Q: What is the target?

A: It is a bacterial protein annotated as a putative nitroreductase with a TM1586 domain, and the sequence here may be just one domain of it.

Q: The target sequence is: MLMDTYKAIIQKRDTRNYTDKVISDQDLNKILQAGRMAGSSTNKQPYEFIVIRSKDQRTAISACGNFMKHAINAPLLVAIAMPKEHTLFDAGRAGQNMMLAAWELGISSCPVVTHDTEGSSYVLDLPDDLLVRYVIVMGYHDHTYPVGNGRNRKPLDSITHFEKW

The starting design, a 78-residue minibinder, is: SDDEEEEYFEKVLKVLSKVYEKLDGDDKERLIKFAKFYARLLARGLKLDSFLKVMNKLFKGFSEDTQKAIVKALKKLE

In silico complex, binder last:
């Protein structure tokens, strides 16, 4: 399925407007499984997933990010908890896997930053050695809103360098 | 909005002023964090009972007497 994977990667777009349709536990399990299978530095598997469905928890976590207002109305959030001293790259790998798996299932998503890591630690009752920097917001796209298809991408040649800058 | 959150924060601090005066330094800092976050969640429509559940770790860091005083004071905002 190399062509299906490449197509999903090229076509996936972040969305921020969702219906209230519930994401099934079966689809959630597929999404979390995709995140679990992300590679990590020396196979440390540092990421932990916190599933958030309740309105009160979505509201609370939305207060921890400058750009998270849309999370209040999304049916599902997955917070990615990481050890404080671990590279965020592994969280990014897990998050992107989850978003692409969701896309294949017809589920839209947007990754968001929790700028207030102290606040998110309280909201999620995190152990002292963990933090959440990223939350994946997920839902079925509300088709009364456009999906951004005219976003500019820098030309490939302008961001590709050989041997040196 | 940031303006709305600040207005709530000022109201929450005012209502908690007597509780604040009775606390020592570490608990004073905890109360300021509590008030700031409660103001954010008030601005987003979360009611006190829900706030206390989602922010349980922060709230339970106070003594039981302080917890009761906080709830009593904040009920005046509702």
């Amino acid at each position: 399925m190399l062509m299906d994977t490449y197509k999903a990667i090229i076509q996936k777009r972040d969305t921020r407007n969702y219906t209230d349709k519930v994401i099934s536990d079966q689809d959630l399990n597929k999404i979390l499984q995709a995140g679990r299978m992300a590679g990590s530095s020396t196979n440390k598997q540092p990421y932990e997933f916190i599933v958030i469905r309740s309105k009160d928890q979505r509201t609370a976590i939305s207060a921890c990010g400058n750009f998270m207002k849309h999370a209040i109305n999304a049916p599902l959030l997955v917070a990615i908890a990481m050890p404080k001293e671990h590279t965020l790259f592994d969280a990014g790998r897990a998050g992107q896997n989850m978003m692409l798996a969701a896309w294949e299932l017809g589920i839209s998503s947007c990754p968001v930053v929790t700028h207030d890591t102290e606040g998110s630690s309280y909201v999620l009752d995190l152990p002292d050695d963990l933090l959440v920097r990223y939350v994946i917001v997920m839902g079925y796209h509300d088709h009364t809103y456009p999906v951004g298809n005219g976003r500019n991408r820098k030309p490939l040649d302008s961001i590709t360098h050989f041997e040196k800058w | 909005s940031d303006d709305e959150e600040e207005e709530y924060f000022e109201k929450v601090l005012k209502v908690l002023s007597k509780v604040y005066e009775k606390l020592d330094g570490d608990d004073k800092e905890r109360l300021i964090k509590f008030a700031k976050f409660y103001a954010r969640l008030l601005a987003r429509g979360l009611k006190l009972d829900s706030f206390l559940k989602v922010m349980n770790k922060l709230f339970k860091g106070f003594s039981e007497d302080t917890q009761k005083a906080i709830v009593k004071a904040l009920k005046k905002l509702e």

Where does it sit?

A: It lies across two largely helical stretches of the target, Asp56 to Cys64 and Asp116 to Leu126, where acidic residues surround small or hydrophobic ones. The structures and the effects of all replacements are computed rather than measured.

Q: Phe37, in the binder's second helix, rests against the target's Ala63, Cys64, Gly119 and Val123. What would you expect changing Phe37 to Ile to do to binding?

A: Probably weaken it greatly. No reliable bound arrangement emerges, so new contacts cannot be described. A shorter, branched side chain may be unable to cover the surface that the flat ring does.

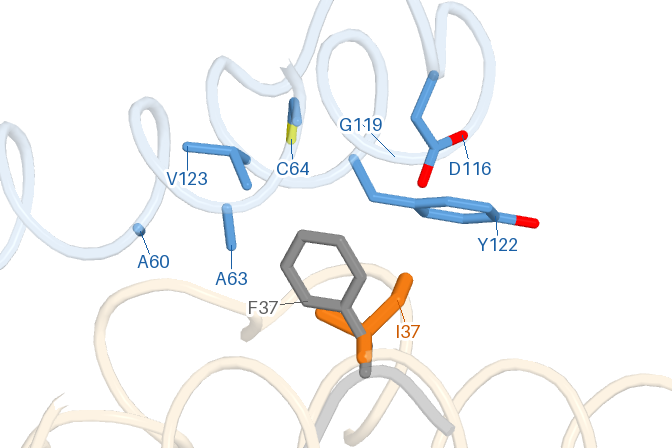
Phe37 to Ile near the target's Ala63, Cys64, Gly119 and Val123, with the old side chain gray, the new one orange and target residues blue. The close-ups each come from a single predicted structure, whose polar contacts are dashed; the text goes by what most predictions agree on, which may be fewer bonds.

Q: At the same spot, does Phe37 to Asn improve the fit?

A: No, predicted binding is far worse, and the binder's placement is again uncertain. A small amide presumably makes a poor substitute for an aromatic ring.

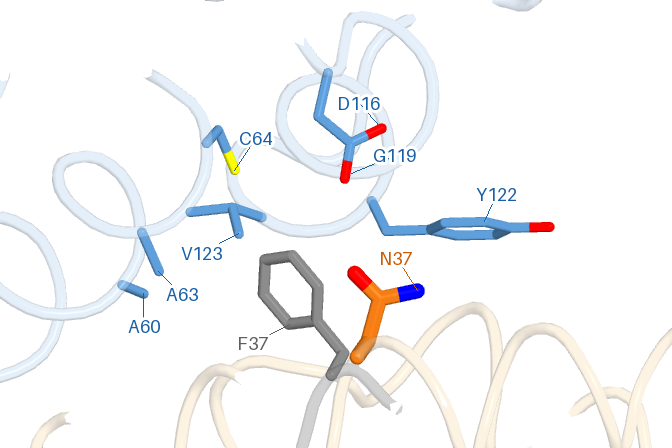
Phe37 to Asn near the target's Ala63, Cys64, Gly119 and Val123.

Q: The binder's Leu41, a turn further along, touches the target's Ala60. True or false: changing Leu41 to Lys loosens binding relative to the running best.

A: True, in the prediction. Lys reaches the target's Ala60 and Ala63, while the binder's Phe37 shifts from Cys64 and Val123 toward Glu118 and Tyr122. The likely cost is a charge placed against nonpolar alanines.

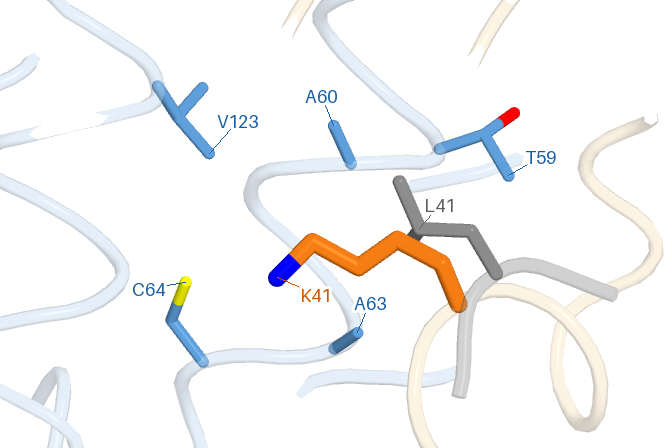
Leu41 to Lys beside the target's Ala60 and Ala63.

Q: Arg40, in the same binder helix, lies against the target's Ala63 and forms a salt bridge with Asp116. What should Arg40 to Ala do?

A: Probably little; predicted binding is about the same. Ala only grazes Ala63 and the salt bridge is gone, which suggests that this pairing adds little. The starting design remains the running best.

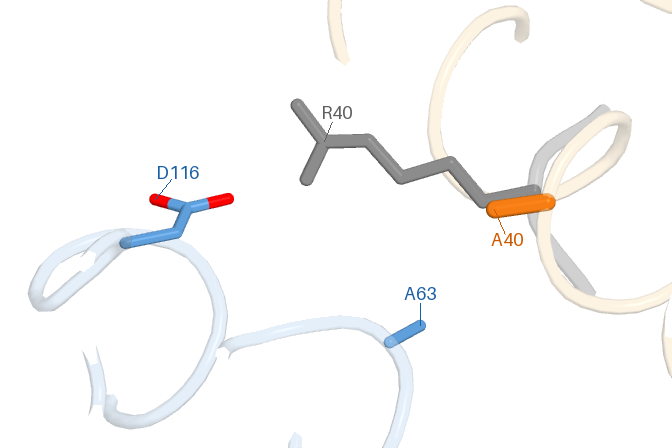
Arg40 to Ala beside the target's Ala63 and Asp116.

Q: Met55, in a binder loop, leans on the target's Tyr122 and Val123. Does Met55 to Leu improve complementarity?

A: No, computed binding worsens. Leu touches the same two residues, so the contacts do not explain the loss. Perhaps its shorter reach covers them less well.

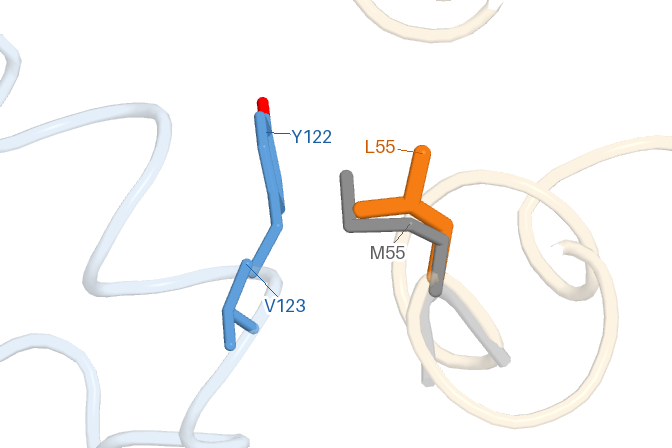
Met55 to Leu beside the target's Tyr122 and Val123.

Q: Lys57, in the binder's fourth helix, touches the target's Tyr122, hydrogen-bonds to the Leu126 backbone and pairs with Asp128. True or false: changing Lys57 to Arg weakens binding.

A: False; it is predicted to bind more tightly and becomes the running best. Arg keeps the Tyr122 and Leu126 contacts, adds a hydrogen bond to the Ser121 backbone, and pairs with Asp125 instead of Asp128. Its guanidinium group can donate hydrogen bonds in several directions, which probably suits this cluster of oxygens.

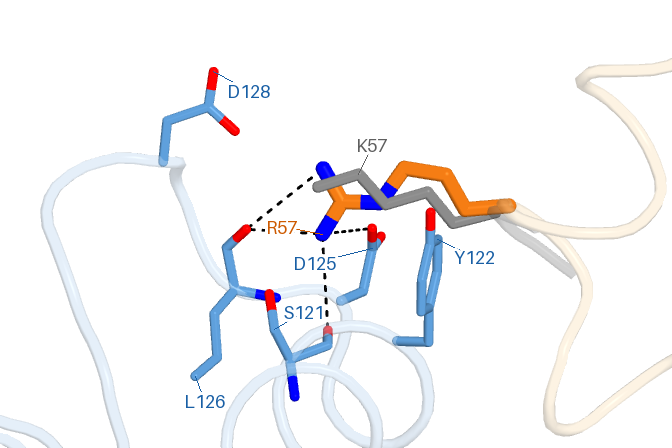
Lys57 to Arg among the target's Ser121, Tyr122, Asp125, Leu126 and Asp128.

Q: In that design, the binder's Phe37 sits against the target's Asp116 and Gly119. What do you expect from Phe37 to Tyr?

A: Probably stronger binding, so Tyr37 is carried forward with Arg57. Tyr keeps both contacts and adds hydrogen bonds to Asp116 and the Gly119 backbone. Given the Ile and Asn results, the ring seems to supply the shape, while the hydroxyl finds polar partners.

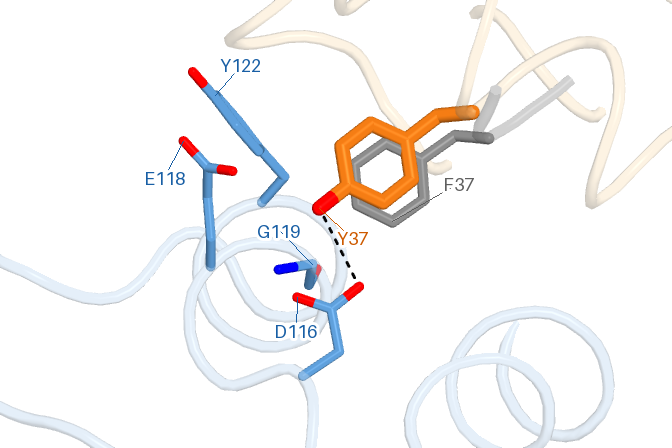
Phe37 to Tyr beside the target's Asp116 and Gly119.

Q: Leu58, in the binder's fourth helix, rests on the target's Tyr122. Does Leu58 to Pro make a better match?

A: No, modelled binding worsens. Pro58 makes a backbone hydrogen bond to Tyr122 in place of Leu's packing, and the binder's Tyr37 loses its hydrogen bond to Asp116. Reduced hydrophobic cover is a plausible cause, and proline may also disturb the helix.

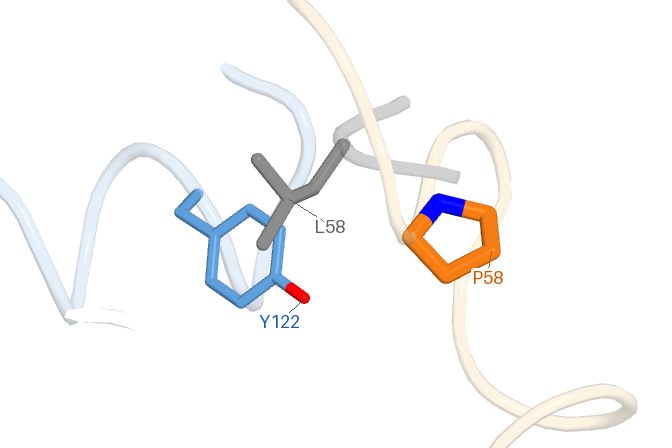
Leu58 to Pro beside the target's Tyr122.

Q: True or false: changing that same Leu58 to Ala gives looser binding than the running best.

A: True, and the predicted loss is large. Ala still touches the target's Tyr122, but the binder's Lys33 and Arg57 no longer do. Together with Pro, this suggests that the position needs a sizeable hydrophobic side chain.

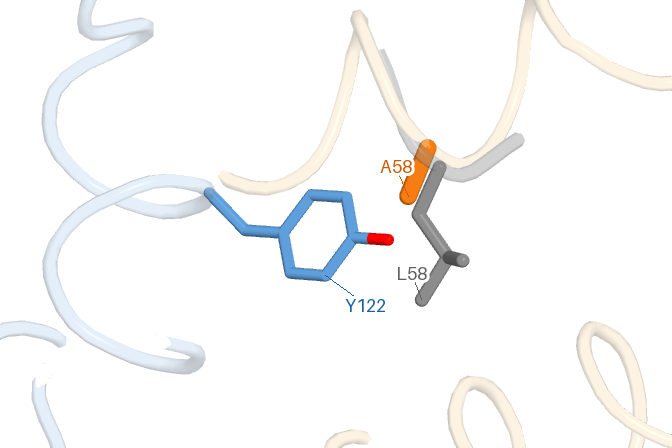
Leu58 to Ala beside the target's Tyr122.

Q: The binder's Tyr37 packs against and hydrogen-bonds to the target's Asp116 and Gly119. How would Tyr37 to Arg affect binding?

A: It would probably weaken it greatly. Arg forms salt bridges with Asp116 and Glu118 but leaves Gly119. Charge pairing apparently cannot make up for a ring lying close against the target's helix, where glycine leaves room.

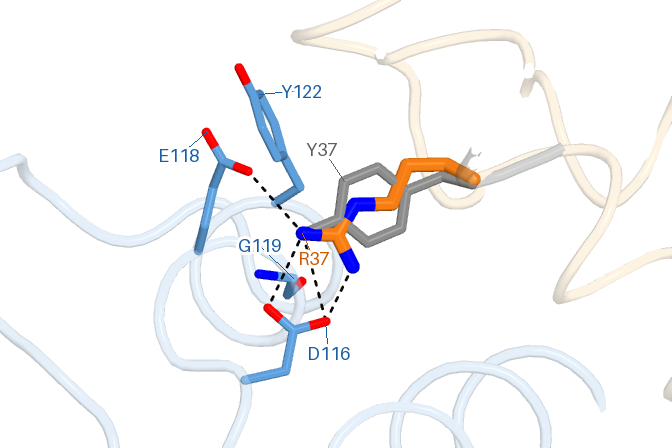
Tyr37 to Arg near the target's Asp116, Glu118 and Gly119.

Q: Lys33, in the binder's second helix, touches the target's Tyr122 and forms a salt bridge with Glu118. Does Lys33 to Trp improve the fit?

A: No, predicted binding worsens. Trp only brushes Glu118, with no salt bridge and no contact with Tyr122. A flexible, positive side chain seems better suited to this acidic spot.

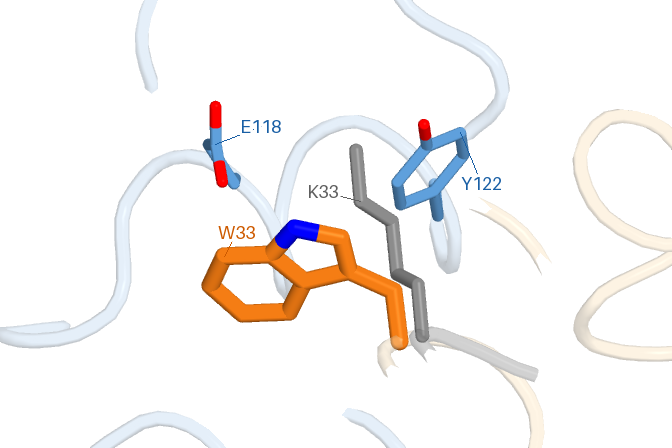
Lys33 to Trp near the target's Glu118 and Tyr122.

Q: The binder's Met55 still lies on the target's Tyr122 and Val123. True or false: changing Met55 to Tyr loosens binding.

A: False; computed binding is tighter, and Tyr55 joins Tyr37 and Arg57 in the running best. It has the same partners as Met and Leu, so they alone do not explain the gain, though the binder's Tyr37 now also reaches Tyr122. A long, broad ring may cover this patch more fully than either.

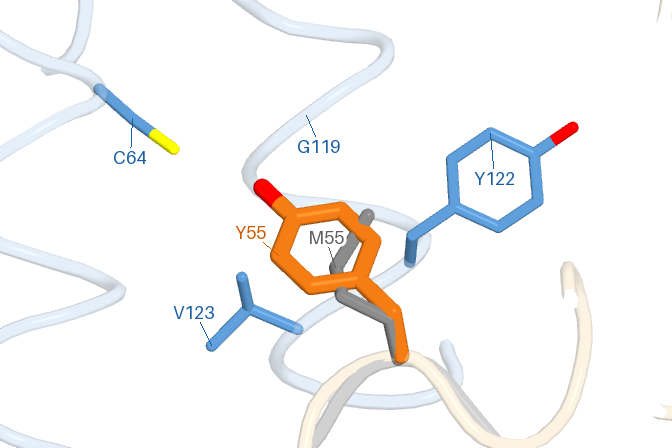
Met55 to Tyr beside the target's Tyr122 and Val123.

Q: Leu46, in a binder loop, packs against the target's Asp56 and Thr59. What would you expect of Leu46 to Gly?

A: Probably much weaker binding. Gly makes no lasting contact with the target. Removing the side chain likely leaves this end of the site uncovered and may loosen the loop.

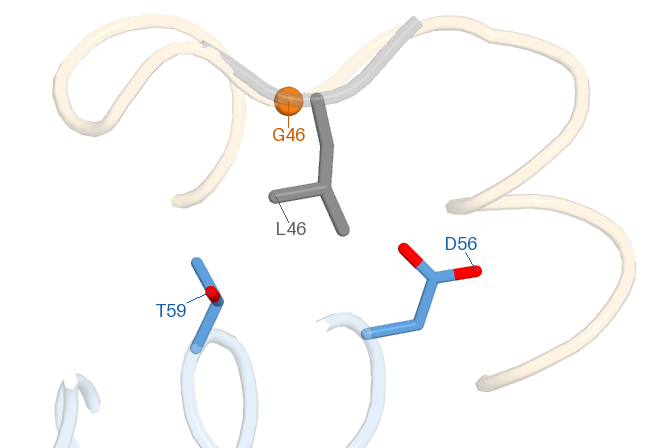
Leu46 to Gly near the target's Asp56 and Thr59.

Q: Does Leu46 to Tyr complement those same target residues better?

A: No, predicted binding worsens, though less than with Gly. Tyr keeps both contacts and hydrogen-bonds to the backbone of Asp56 and Ala60, but the binder's Ser50 and Val54 lose their hold on Asp56. The larger ring may crowd them out, which points to a medium-sized side chain here.

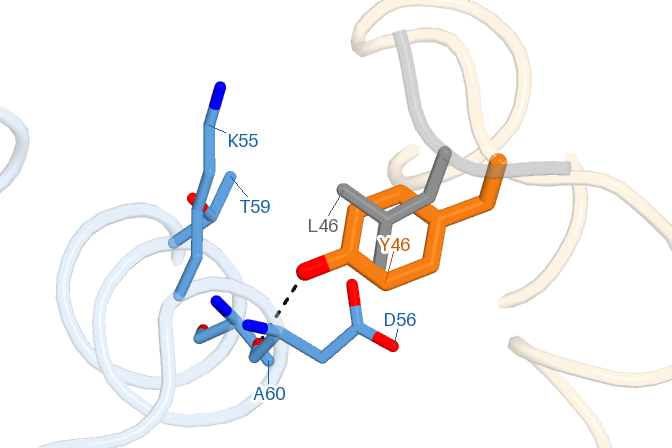
Leu46 to Tyr beside the target's Asp56, Thr59 and Ala60.

Q: The binder's Arg57 hydrogen-bonds to the target's Ser121 and the Leu126 backbone, and pairs with Asp125. True or false: changing Arg57 to Tyr weakens binding.

A: True, greatly so in the prediction, and the variant has no dependable bound position. Tyr lacks the positive charge shared by Lys and Arg, and its single hydroxyl probably cannot replace their network of polar contacts.

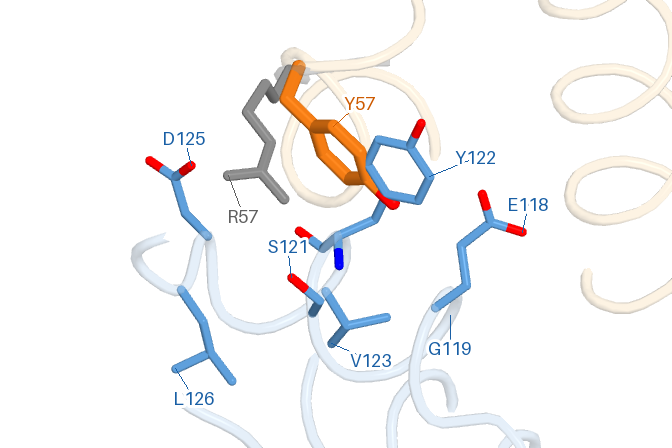
Arg57 to Tyr, with the variant overlaid on the earlier design's pose, near the target's Ser121, Asp125 and Leu126.

Q: Which design is best overall?

A: The one combining Phe37 to Tyr, Met55 to Tyr and Lys57 to Arg. It is predicted to bind far better than the start, with a confidently modelled interface. Its sequence is: SDDEEEEYFEKVLKVLSKVYEKLDGDDKERLIKFAKYYARLLARGLKLDSFLKVYNRLFKGFSEDTQKAIVKALKKLE

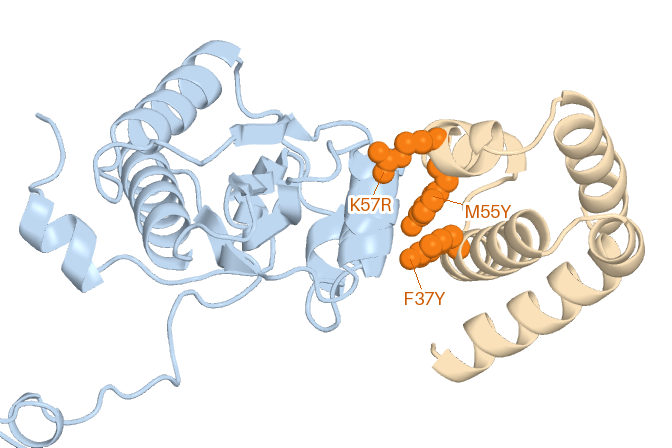
The final complex, with the target pale blue, the binder pale orange and the replaced side chains at 37, 55 and 57 as orange spheres.

Q: What does this target want from a binder?

A: The predictions favor an aromatic ring at binder position 37, preferably Tyr, over the target's Asp116 and Gly119. At 57 they favor a positive hydrogen-bond donor, preferably Arg, facing Ser121, Asp125 and Leu126. Around the target's Tyr122 they favor substantial packing, from the binder's Tyr55 and Leu58.

Elsewhere on the binder, Leu suits 41 and 46, Lys33 suits the target's Glu118, and Arg40 appears dispensable. The predictions argue against removing the ring at 37 or the charge at 33 or 57, adding charge at 41, shrinking 46 or 58, and placing Leu at 55 or Tyr at 46. New hydrogen bonds and salt bridges seem to help only when the surrounding fit is preserved.